Changing a nanobody against a Schaalia metallo-endopeptidase

The target, an ImmA/IrrE family metallo-endopeptidase from an unclassified Schaalia, or possibly one domain of it: MKLHEVEDAIAAHGVDIIETEYVADGIWGCYMKPMRLILVRHGLTHAARTATLLHELEHVKNGDEGHQSPRAEARINRRVARTLIAPDDWAAATRAHMQPTVEGLAVELDVPVWVVVAYVESLSLFM

The starting binder, a nanobody: QVQLQESGGGLVQAGGSLRLSCAASGNISSKDLMGWYRQAPGKEREFVAAIDSGGNASYADSVKGRFTISRDNAKNTVYLQMNSLKPEDTAVYYCASIYNNYWGQGTQVTVSS

The site centred on the target's strand residues Asp16, Ile18, Thr20, Arg36, Leu37 and Leu39, with Met35 in a helix and Tyr22 in a loop. The binder approached it with all three CDR loops and with its framework, where Tyr37 and Trp103 lay against Met35 and Phe47 covered Asp16, Ile18 and Leu37. Numbering is sequential along each chain, not by an antibody scheme.

All structures, and all verdicts on binding, came from computation rather than experiment. Each round changed the reference, meaning the best design so far, and was compared with it.

Round 1. Asn56→Arg replaced a CDR2 residue that only grazed the target's Glu21. Computed binding went up, and the variant became the reference. The arginine formed a salt bridge with Glu21, hydrogen-bonded to the target's His42 and rested against Glu19 and His42. Its length and positive charge probably suited this acidic patch.

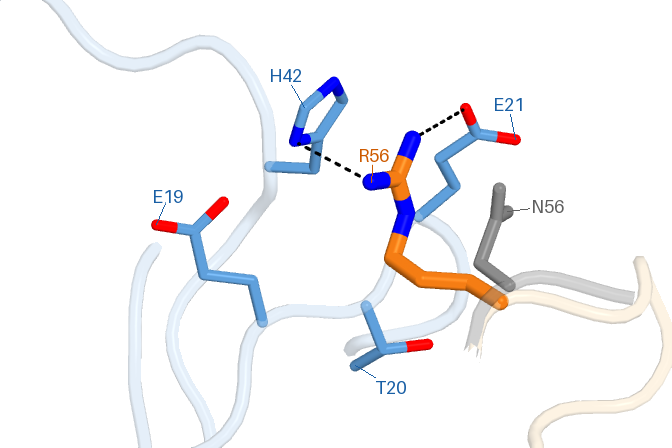
Asn56→Arg near the target's Glu19, Glu21 and His42, with the old side chain gray, the new one orange and target residues blue. Dashes in these pictures mark polar contacts in a single prediction; the text follows the consensus of the predictions, so the two can differ.

Round 2. Ser53→Thr/Arg56→Tyr/Ala96→Glu altered the new arginine, a CDR2 serine just touching the target's Tyr22 and a CDR3 alanine just touching its Met35. The variant was far inferior by the score, had no reliable pose and was dropped. Losing the arginine's bonds or putting a charge beside the methionine could each have hurt.

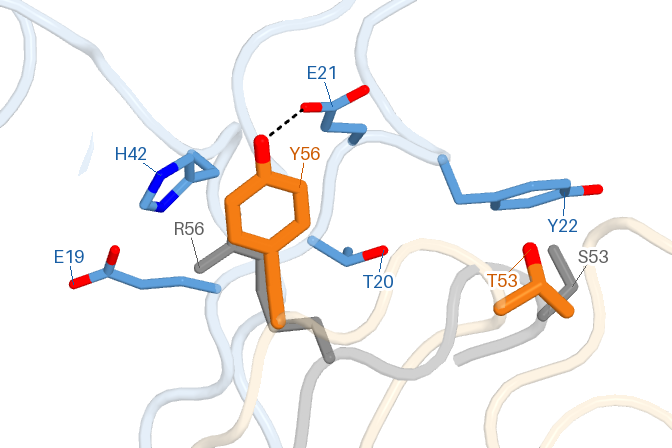
Arg56→Tyr and Ser53→Thr with the target's Glu19, Glu21, Tyr22 and His42.

Round 3. Leu33→Val/Ser53→Ile/Gly54→Asp shortened a CDR1 leucine lying on the target's Ile18 and Leu39, and enlarged two CDR2 residues at the fringe of its Tyr22. The combination was predicted to boost binding, and all three changes were kept. Ile53, Asp54 and the binder's Lys31 now packed against Tyr22, and Asp54 also hydrogen-bonded to it. Val33 made only light contact, and Arg56 lost its salt bridge. Enclosing the tyrosine plausibly outweighed those losses, though no single change could be credited.

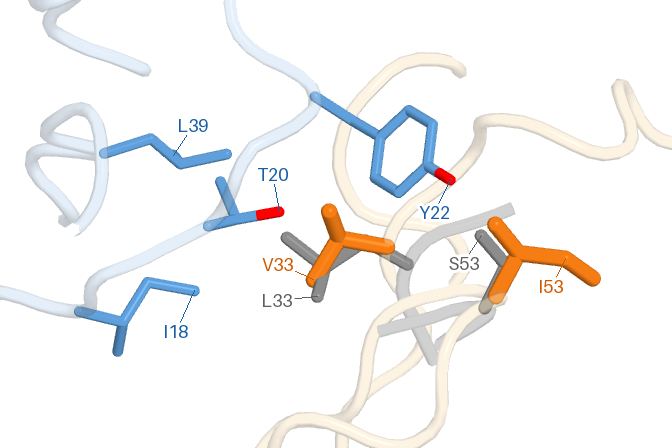
Leu33→Val and Ser53→Ile with the target's Ile18, Thr20, Tyr22 and Leu39.

Round 4. Tyr99→Trp enlarged a CDR3 residue that hydrogen-bonded to the backbone of the target's Tyr22 and lay against Met32 and Leu39. Computed binding stayed about the same, so the reference stood. Tryptophan preserved those interactions and also reached the target's Val23 and Cys30. There was evidently room for it, but more contact brought no clear benefit.

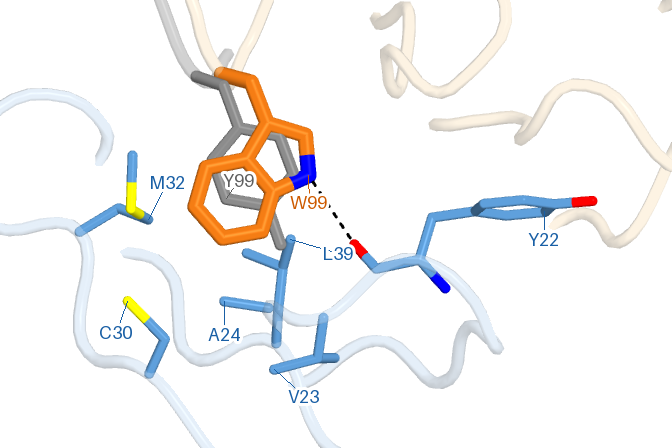
Tyr99→Trp among the target's Tyr22, Val23, Cys30, Met32 and Leu39.

Round 5. Ile53→Trp put a large aromatic side chain where isoleucine leaned on the target's Tyr22. By the model, the variant was much less likely to bind, and it was set aside. The binder took a different pose, in which Trp53 had no consistent contact with the target. The rings may have been too bulky for the original arrangement.

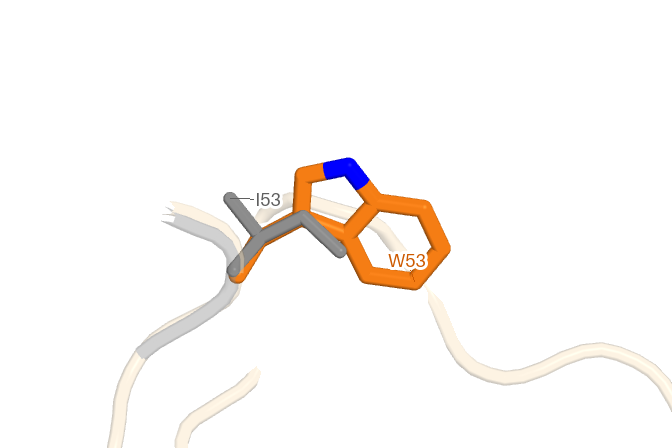
Ile53→Trp in superimposed models, with no target residue near enough to draw.

Round 6. Asp54→Ser/Ser58→Leu changed the aspartate bonded to the target's Tyr22 and a CDR2 serine resting on its Ile18. Computed binding fell steeply, and neither change was retained. Ser54 lacked the hydrogen bond and only brushed Glu21 and Tyr22. Leu58 still met Ile18, but the binder's Phe47 came away from Ile18 and Leu37, and its Asp52 from Tyr22. The larger leucine may have propped the surfaces apart.

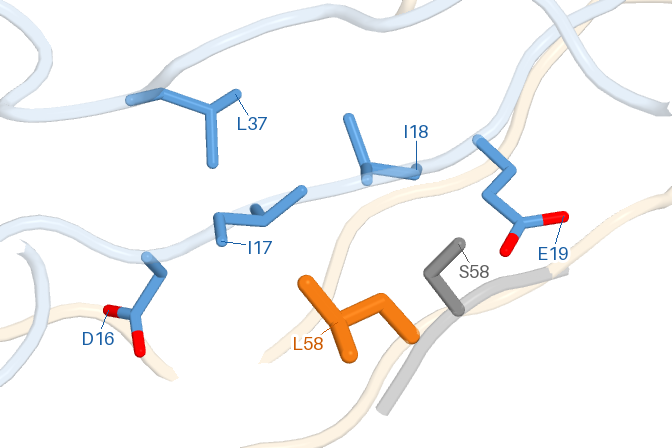
Ser58→Leu beside the target's Asp16, Ile18, Glu19 and Leu37.

Round 7. Lys31→Ser/Asp54→Phe/Ser58→Trp replaced two binder residues touching the target's Tyr22, in CDR1 and CDR2, along with the serine on Ile18. The set was predicted to diminish binding greatly and was discarded. No dependable pose emerged. Phenylalanine could not supply the aspartate's hydrogen bond, and tryptophan may have crowded Ile18, but their effects were not separated.

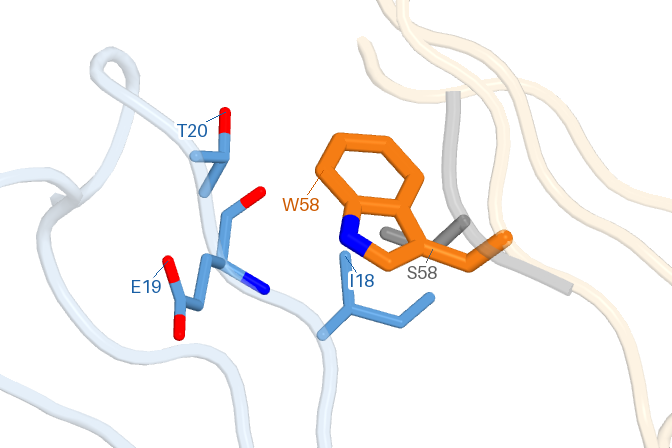
Ser58→Trp with the target's Ile18, Glu19 and Thr20.

Round 8. Tyr99→Lys introduced a positive charge where the ring contacted the target's Met32, Leu39 and Tyr22 backbone. The score placed this variant far below the reference, which remained. The binder sat differently, with Lys99 on the target's Ile18 and in a salt bridge with Asp16. The original, largely nonpolar surroundings probably suited a charge poorly, and a salt bridge elsewhere did not compensate.

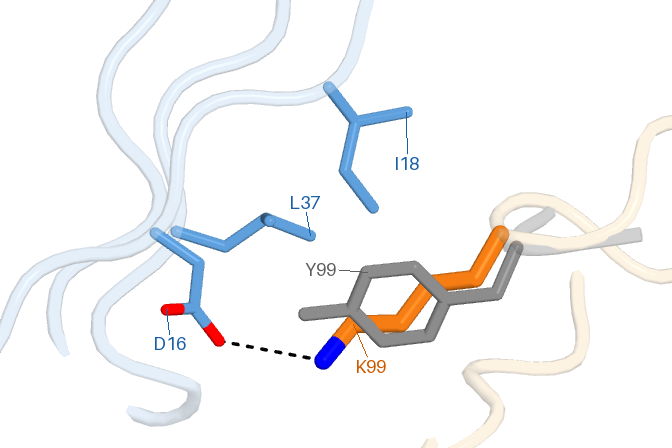
Tyr99→Lys in superimposed models, with the target's Asp16, Ile18 and Leu37.

Round 9. Asp52→Asn/Arg56→Ile altered two CDR2 hydrogen-bonding residues: the aspartate bonded to the target's Thr20 and packed on Thr20 and Tyr22, while the arginine bonded to His42. Computed binding went down sharply, and the pair was rejected. In a new pose, Asn52 skimmed the target's Met35 and Ile56 lay on Pro34. The two lost bonds may have helped hold CDR2 in place.

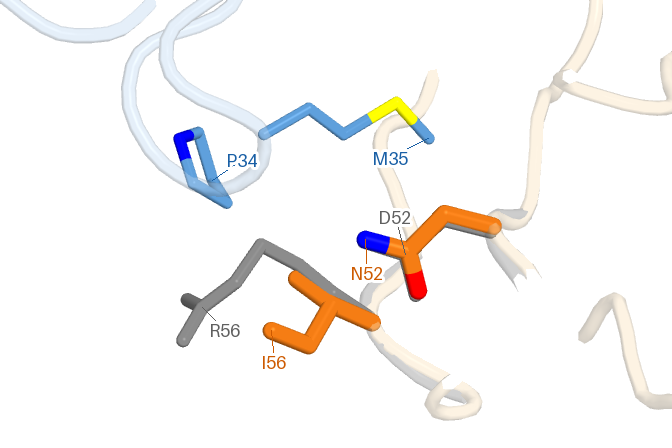
Arg56→Ile and Asp52→Asn in superimposed models, with the target's Pro34 and Met35.

Round 10. Asp54→Val exchanged the aspartate that lay against the target's Tyr22 and bonded to it for a nonpolar residue of similar size. The model rated binding much less likely and could not place the binder with confidence, so Asp54 stayed. Valine cannot make the side-chain hydrogen bond. Since glycine had served earlier, valine's branched shape may also have strained the loop.

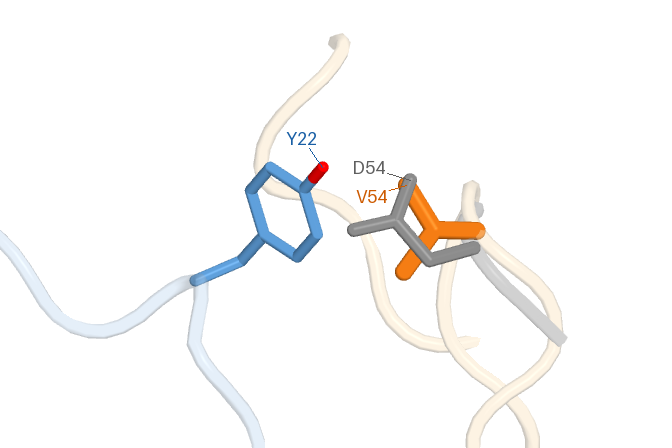
Asp54→Val in superimposed models, beside the target's Tyr22.

Round 11. Lys31→Leu/Ser97→Ala/Ile98→Phe changed the lysine on the target's Tyr22 and two CDR3 residues, a serine grazing Met35 and an isoleucine packed on Met35 and Leu37. This variant proved far inferior by the score and was not kept. Phe98 held the isoleucine's contacts and added the target's Ile18 and Met32, while Ala97 still grazed Met35. Leu31 had no stable contact, the binder's Asp32 moved onto Tyr22, and its Ala96 stopped packing on Met35. These contacts did not explain so large a drop.

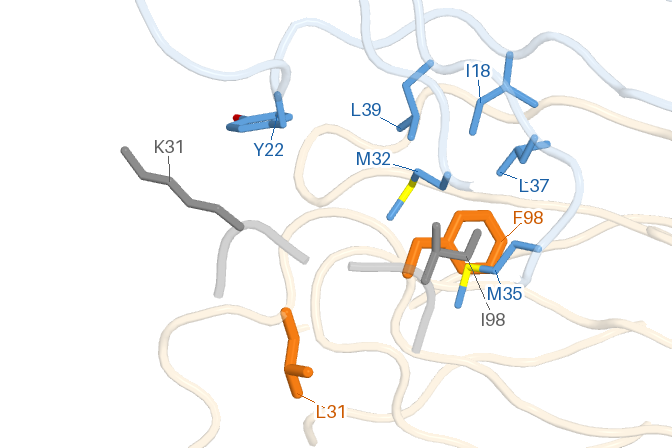
Ile98→Phe and Lys31→Leu with the target's Ile18, Tyr22, Met32, Met35 and Leu37.

Round 12. Ile53→Leu swapped the residue against the target's Tyr22 for its isomer. The change was predicted to diminish binding severely, left the pose uncertain and was abandoned. The two side chains have the same size and similar hydrophobicity, so shape probably mattered here.

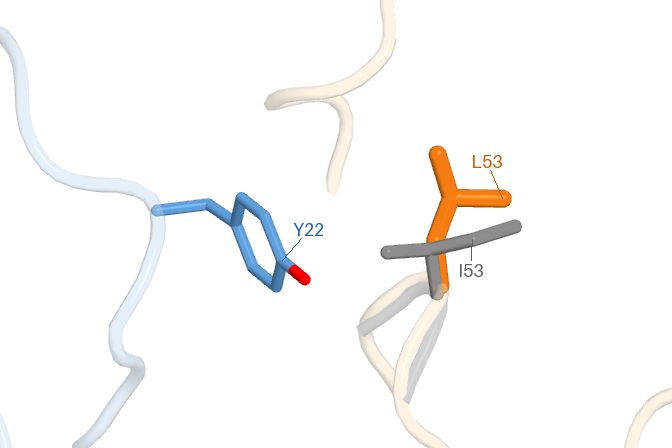
Ile53→Leu in superimposed models, next to the target's Tyr22.

Round 13. Val33→Ala trimmed a CDR1 residue in light contact with the target's Ile18, Thr20 and Leu39. Computed binding dropped a long way, no trustworthy pose was found, and valine was retained. Leucine and valine had both supported a pose, which suggested that this position needed some nonpolar bulk to fill space or brace nearby loops.

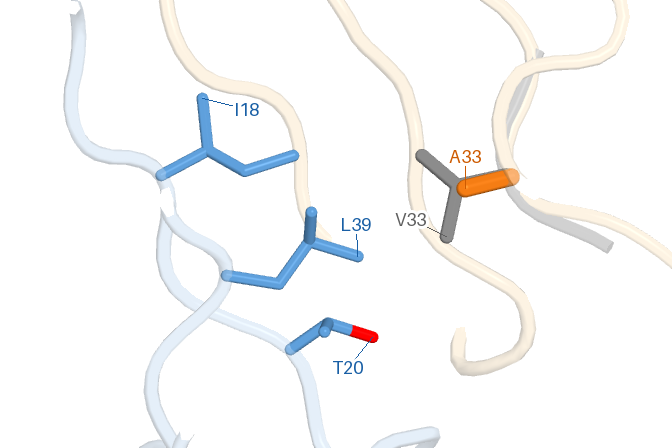
Val33→Ala in superimposed models, facing the target's Ile18, Thr20 and Leu39.

Round 14. Lys31→Ile/Tyr99→Leu replaced the lysine on the target's Tyr22 and the tyrosine that met its Met32, Leu39 and Tyr22 backbone. The pair was superior by the score and became the reference. Ile31 made no lasting contact, and the binder's Asp32 settled on Tyr22. Leu99 lacked the backbone hydrogen bond and only skimmed Tyr22, Ala24, Met32 and Leu39. The contacts offered no clear explanation, and neither change was tested alone.

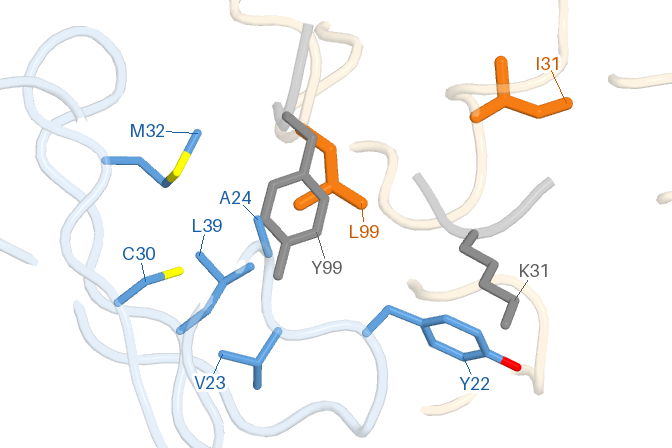
Tyr99→Leu and Lys31→Ile with the target's Tyr22, Ala24, Met32 and Leu39.

Round 15. Ile53→Tyr/Ile98→Leu/Leu99→Lys changed the isoleucine on the target's Tyr22, the isoleucine on Met35 and Leu37, and the new leucine near Met32 and Leu39. By the model, binding became far less likely, and the reference was unchanged. The pose shifted: Tyr53 made no consistent contact, Leu98 brushed the target's Ile18, Glu19 and Leu39, and Lys99 lay on Ile18. An aromatic residue at 53 and lysine at 99 had each displaced the binder before, so either could have done so again.

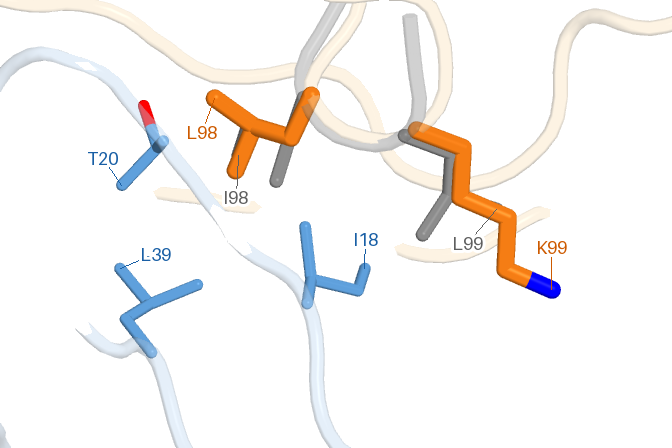
Ile98→Leu and Leu99→Lys in superimposed models, with the target's Ile18, Thr20 and Leu39.

Round 16. Ser58→Ala removed the hydroxyl from the serine resting on the target's Ile18. Computed binding went down heavily, with no convincing pose, and serine stayed. It had shown no hydrogen bond to the target, so the cause was unclear. The hydroxyl may have contributed to a close fit or supported CDR2 itself.

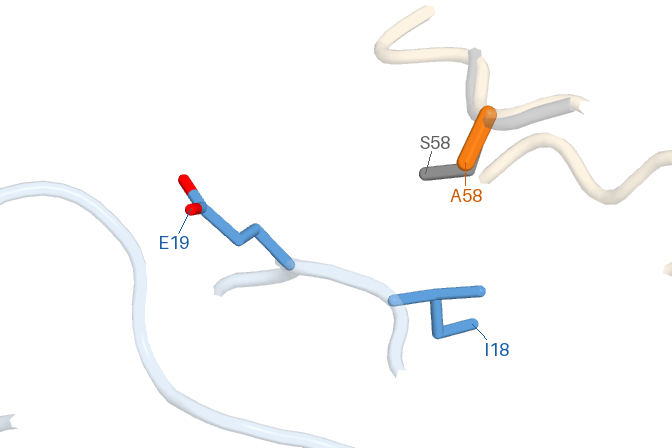
Ser58→Ala in superimposed models, near the target's Ile18 and Glu19.

Round 17. Ser97→Leu enlarged a CDR3 residue that scarcely reached the target's Met35. The variant was about level with the reference by the score and was not adopted. Leucine touched Met35 just as faintly, while the binder's Ile98 stopped packing on it. The side chain at 97 probably pointed mostly away from the interface.

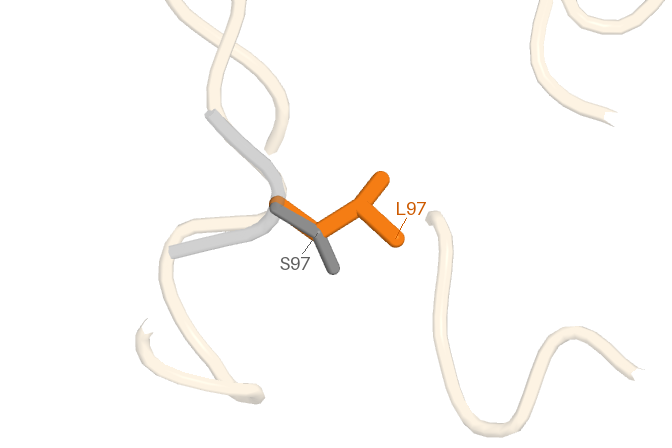
Ser97→Leu, with no target residue close enough to be shown.

Round 18. Val33→Ser/Arg56→Asn/Ile98→Lys changed the valine near the target's Ile18, Thr20 and Tyr22, the arginine on Glu19 and His42, and the isoleucine on Met35 and Leu37. Together they were predicted to diminish binding markedly, and none was carried forward. The model found no reliable pose. Shrinking residue 33, undoing the change from round 1 and placing a charge on a nonpolar patch were all plausible causes.

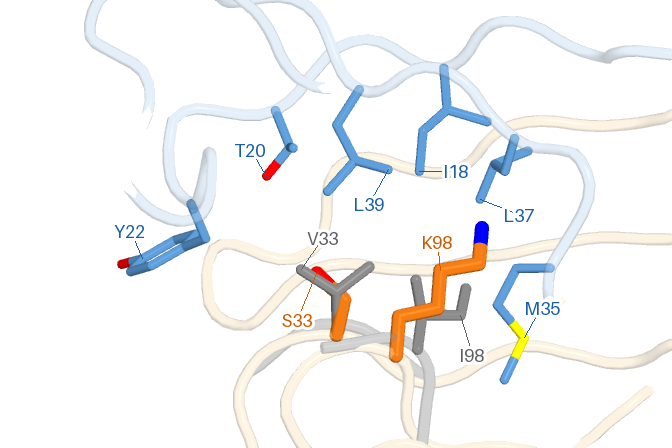
Ile98→Lys and Val33→Ser in superimposed models, with the target's Ile18, Thr20, Met35 and Leu37.

Round 19. Asp52→Trp/Ile53→Leu/Ser58→Leu altered the CDR2 residues contacting the target's Thr20, Tyr22 and Ile18. The result was greatly inferior by the score, lacked a credible pose and was rejected. Leu53 had been enough for such a drop on an earlier reference, and Trp52 probably added crowding while giving up the aspartate's bond to Thr20.

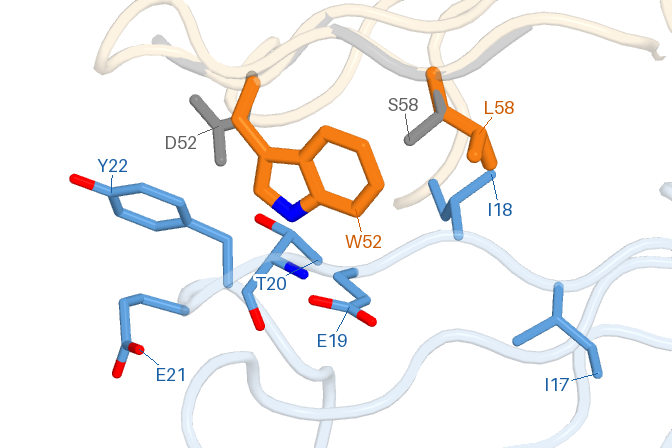
Asp52→Trp and Ser58→Leu in superimposed models, with the target's Ile18, Thr20 and Tyr22.

The best design overall was the one from round 14, carrying Lys31→Ile/Leu33→Val/Ser53→Ile/Gly54→Asp/Asn56→Arg/Tyr99→Leu. It was far superior to the start by the score, and its interface was predicted with confidence.

Its sequence: QVQLQESGGGLVQAGGSLRLSCAASGNISSIDVMGWYRQAPGKEREFVAAIDIDGRASYADSVKGRFTISRDNAKNTVYLQMNSLKPEDTAVYYCASILNNYWGQGTQVTVSS

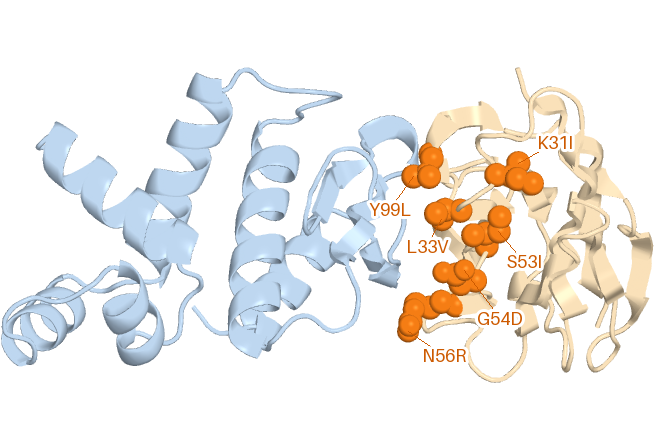
The final complex, with the target pale blue, the binder pale orange and the side chains that differ from the start as orange spheres.

For this target, the predictions favored a closely fitted CDR2. The binder's Asp52 and Asp54 hydrogen-bonded to the target's Thr20 and Tyr22, and joined Ile53 and Asp32 in packing around Tyr22. A long, positive Arg56 reached the target's Glu19 and His42, while the small Ser58 and Ala50 lay on Ile18.

The rest of the interface was mostly nonpolar. The binder's Tyr37, Ala96, Ile98 and Trp103 gathered around the target's Met35, and Phe47 covered Asp16, Ile18 and Leu37. Hydrogen bonds from Tyr37 to the Met35 backbone and from the backbone of Arg45 to the target's Arg36 completed that side. Binder position 33 appeared to need a medium nonpolar side chain. Position 99 accepted tyrosine, tryptophan or, alongside Ile31, leucine, and position 97 took serine or leucine about equally well.

The predictions argued against alanine at 33 or 58, leucine or tryptophan at 53, valine at 54 and lysine at 99. Replacing Asp52, Arg56 or Ile98, or enlarging Ser58, also fared badly, though only in combinations that left the cause uncertain. Throughout, extra contacts were no guarantee of better computed binding, and even conservative changes in CDR2 could cost the pose.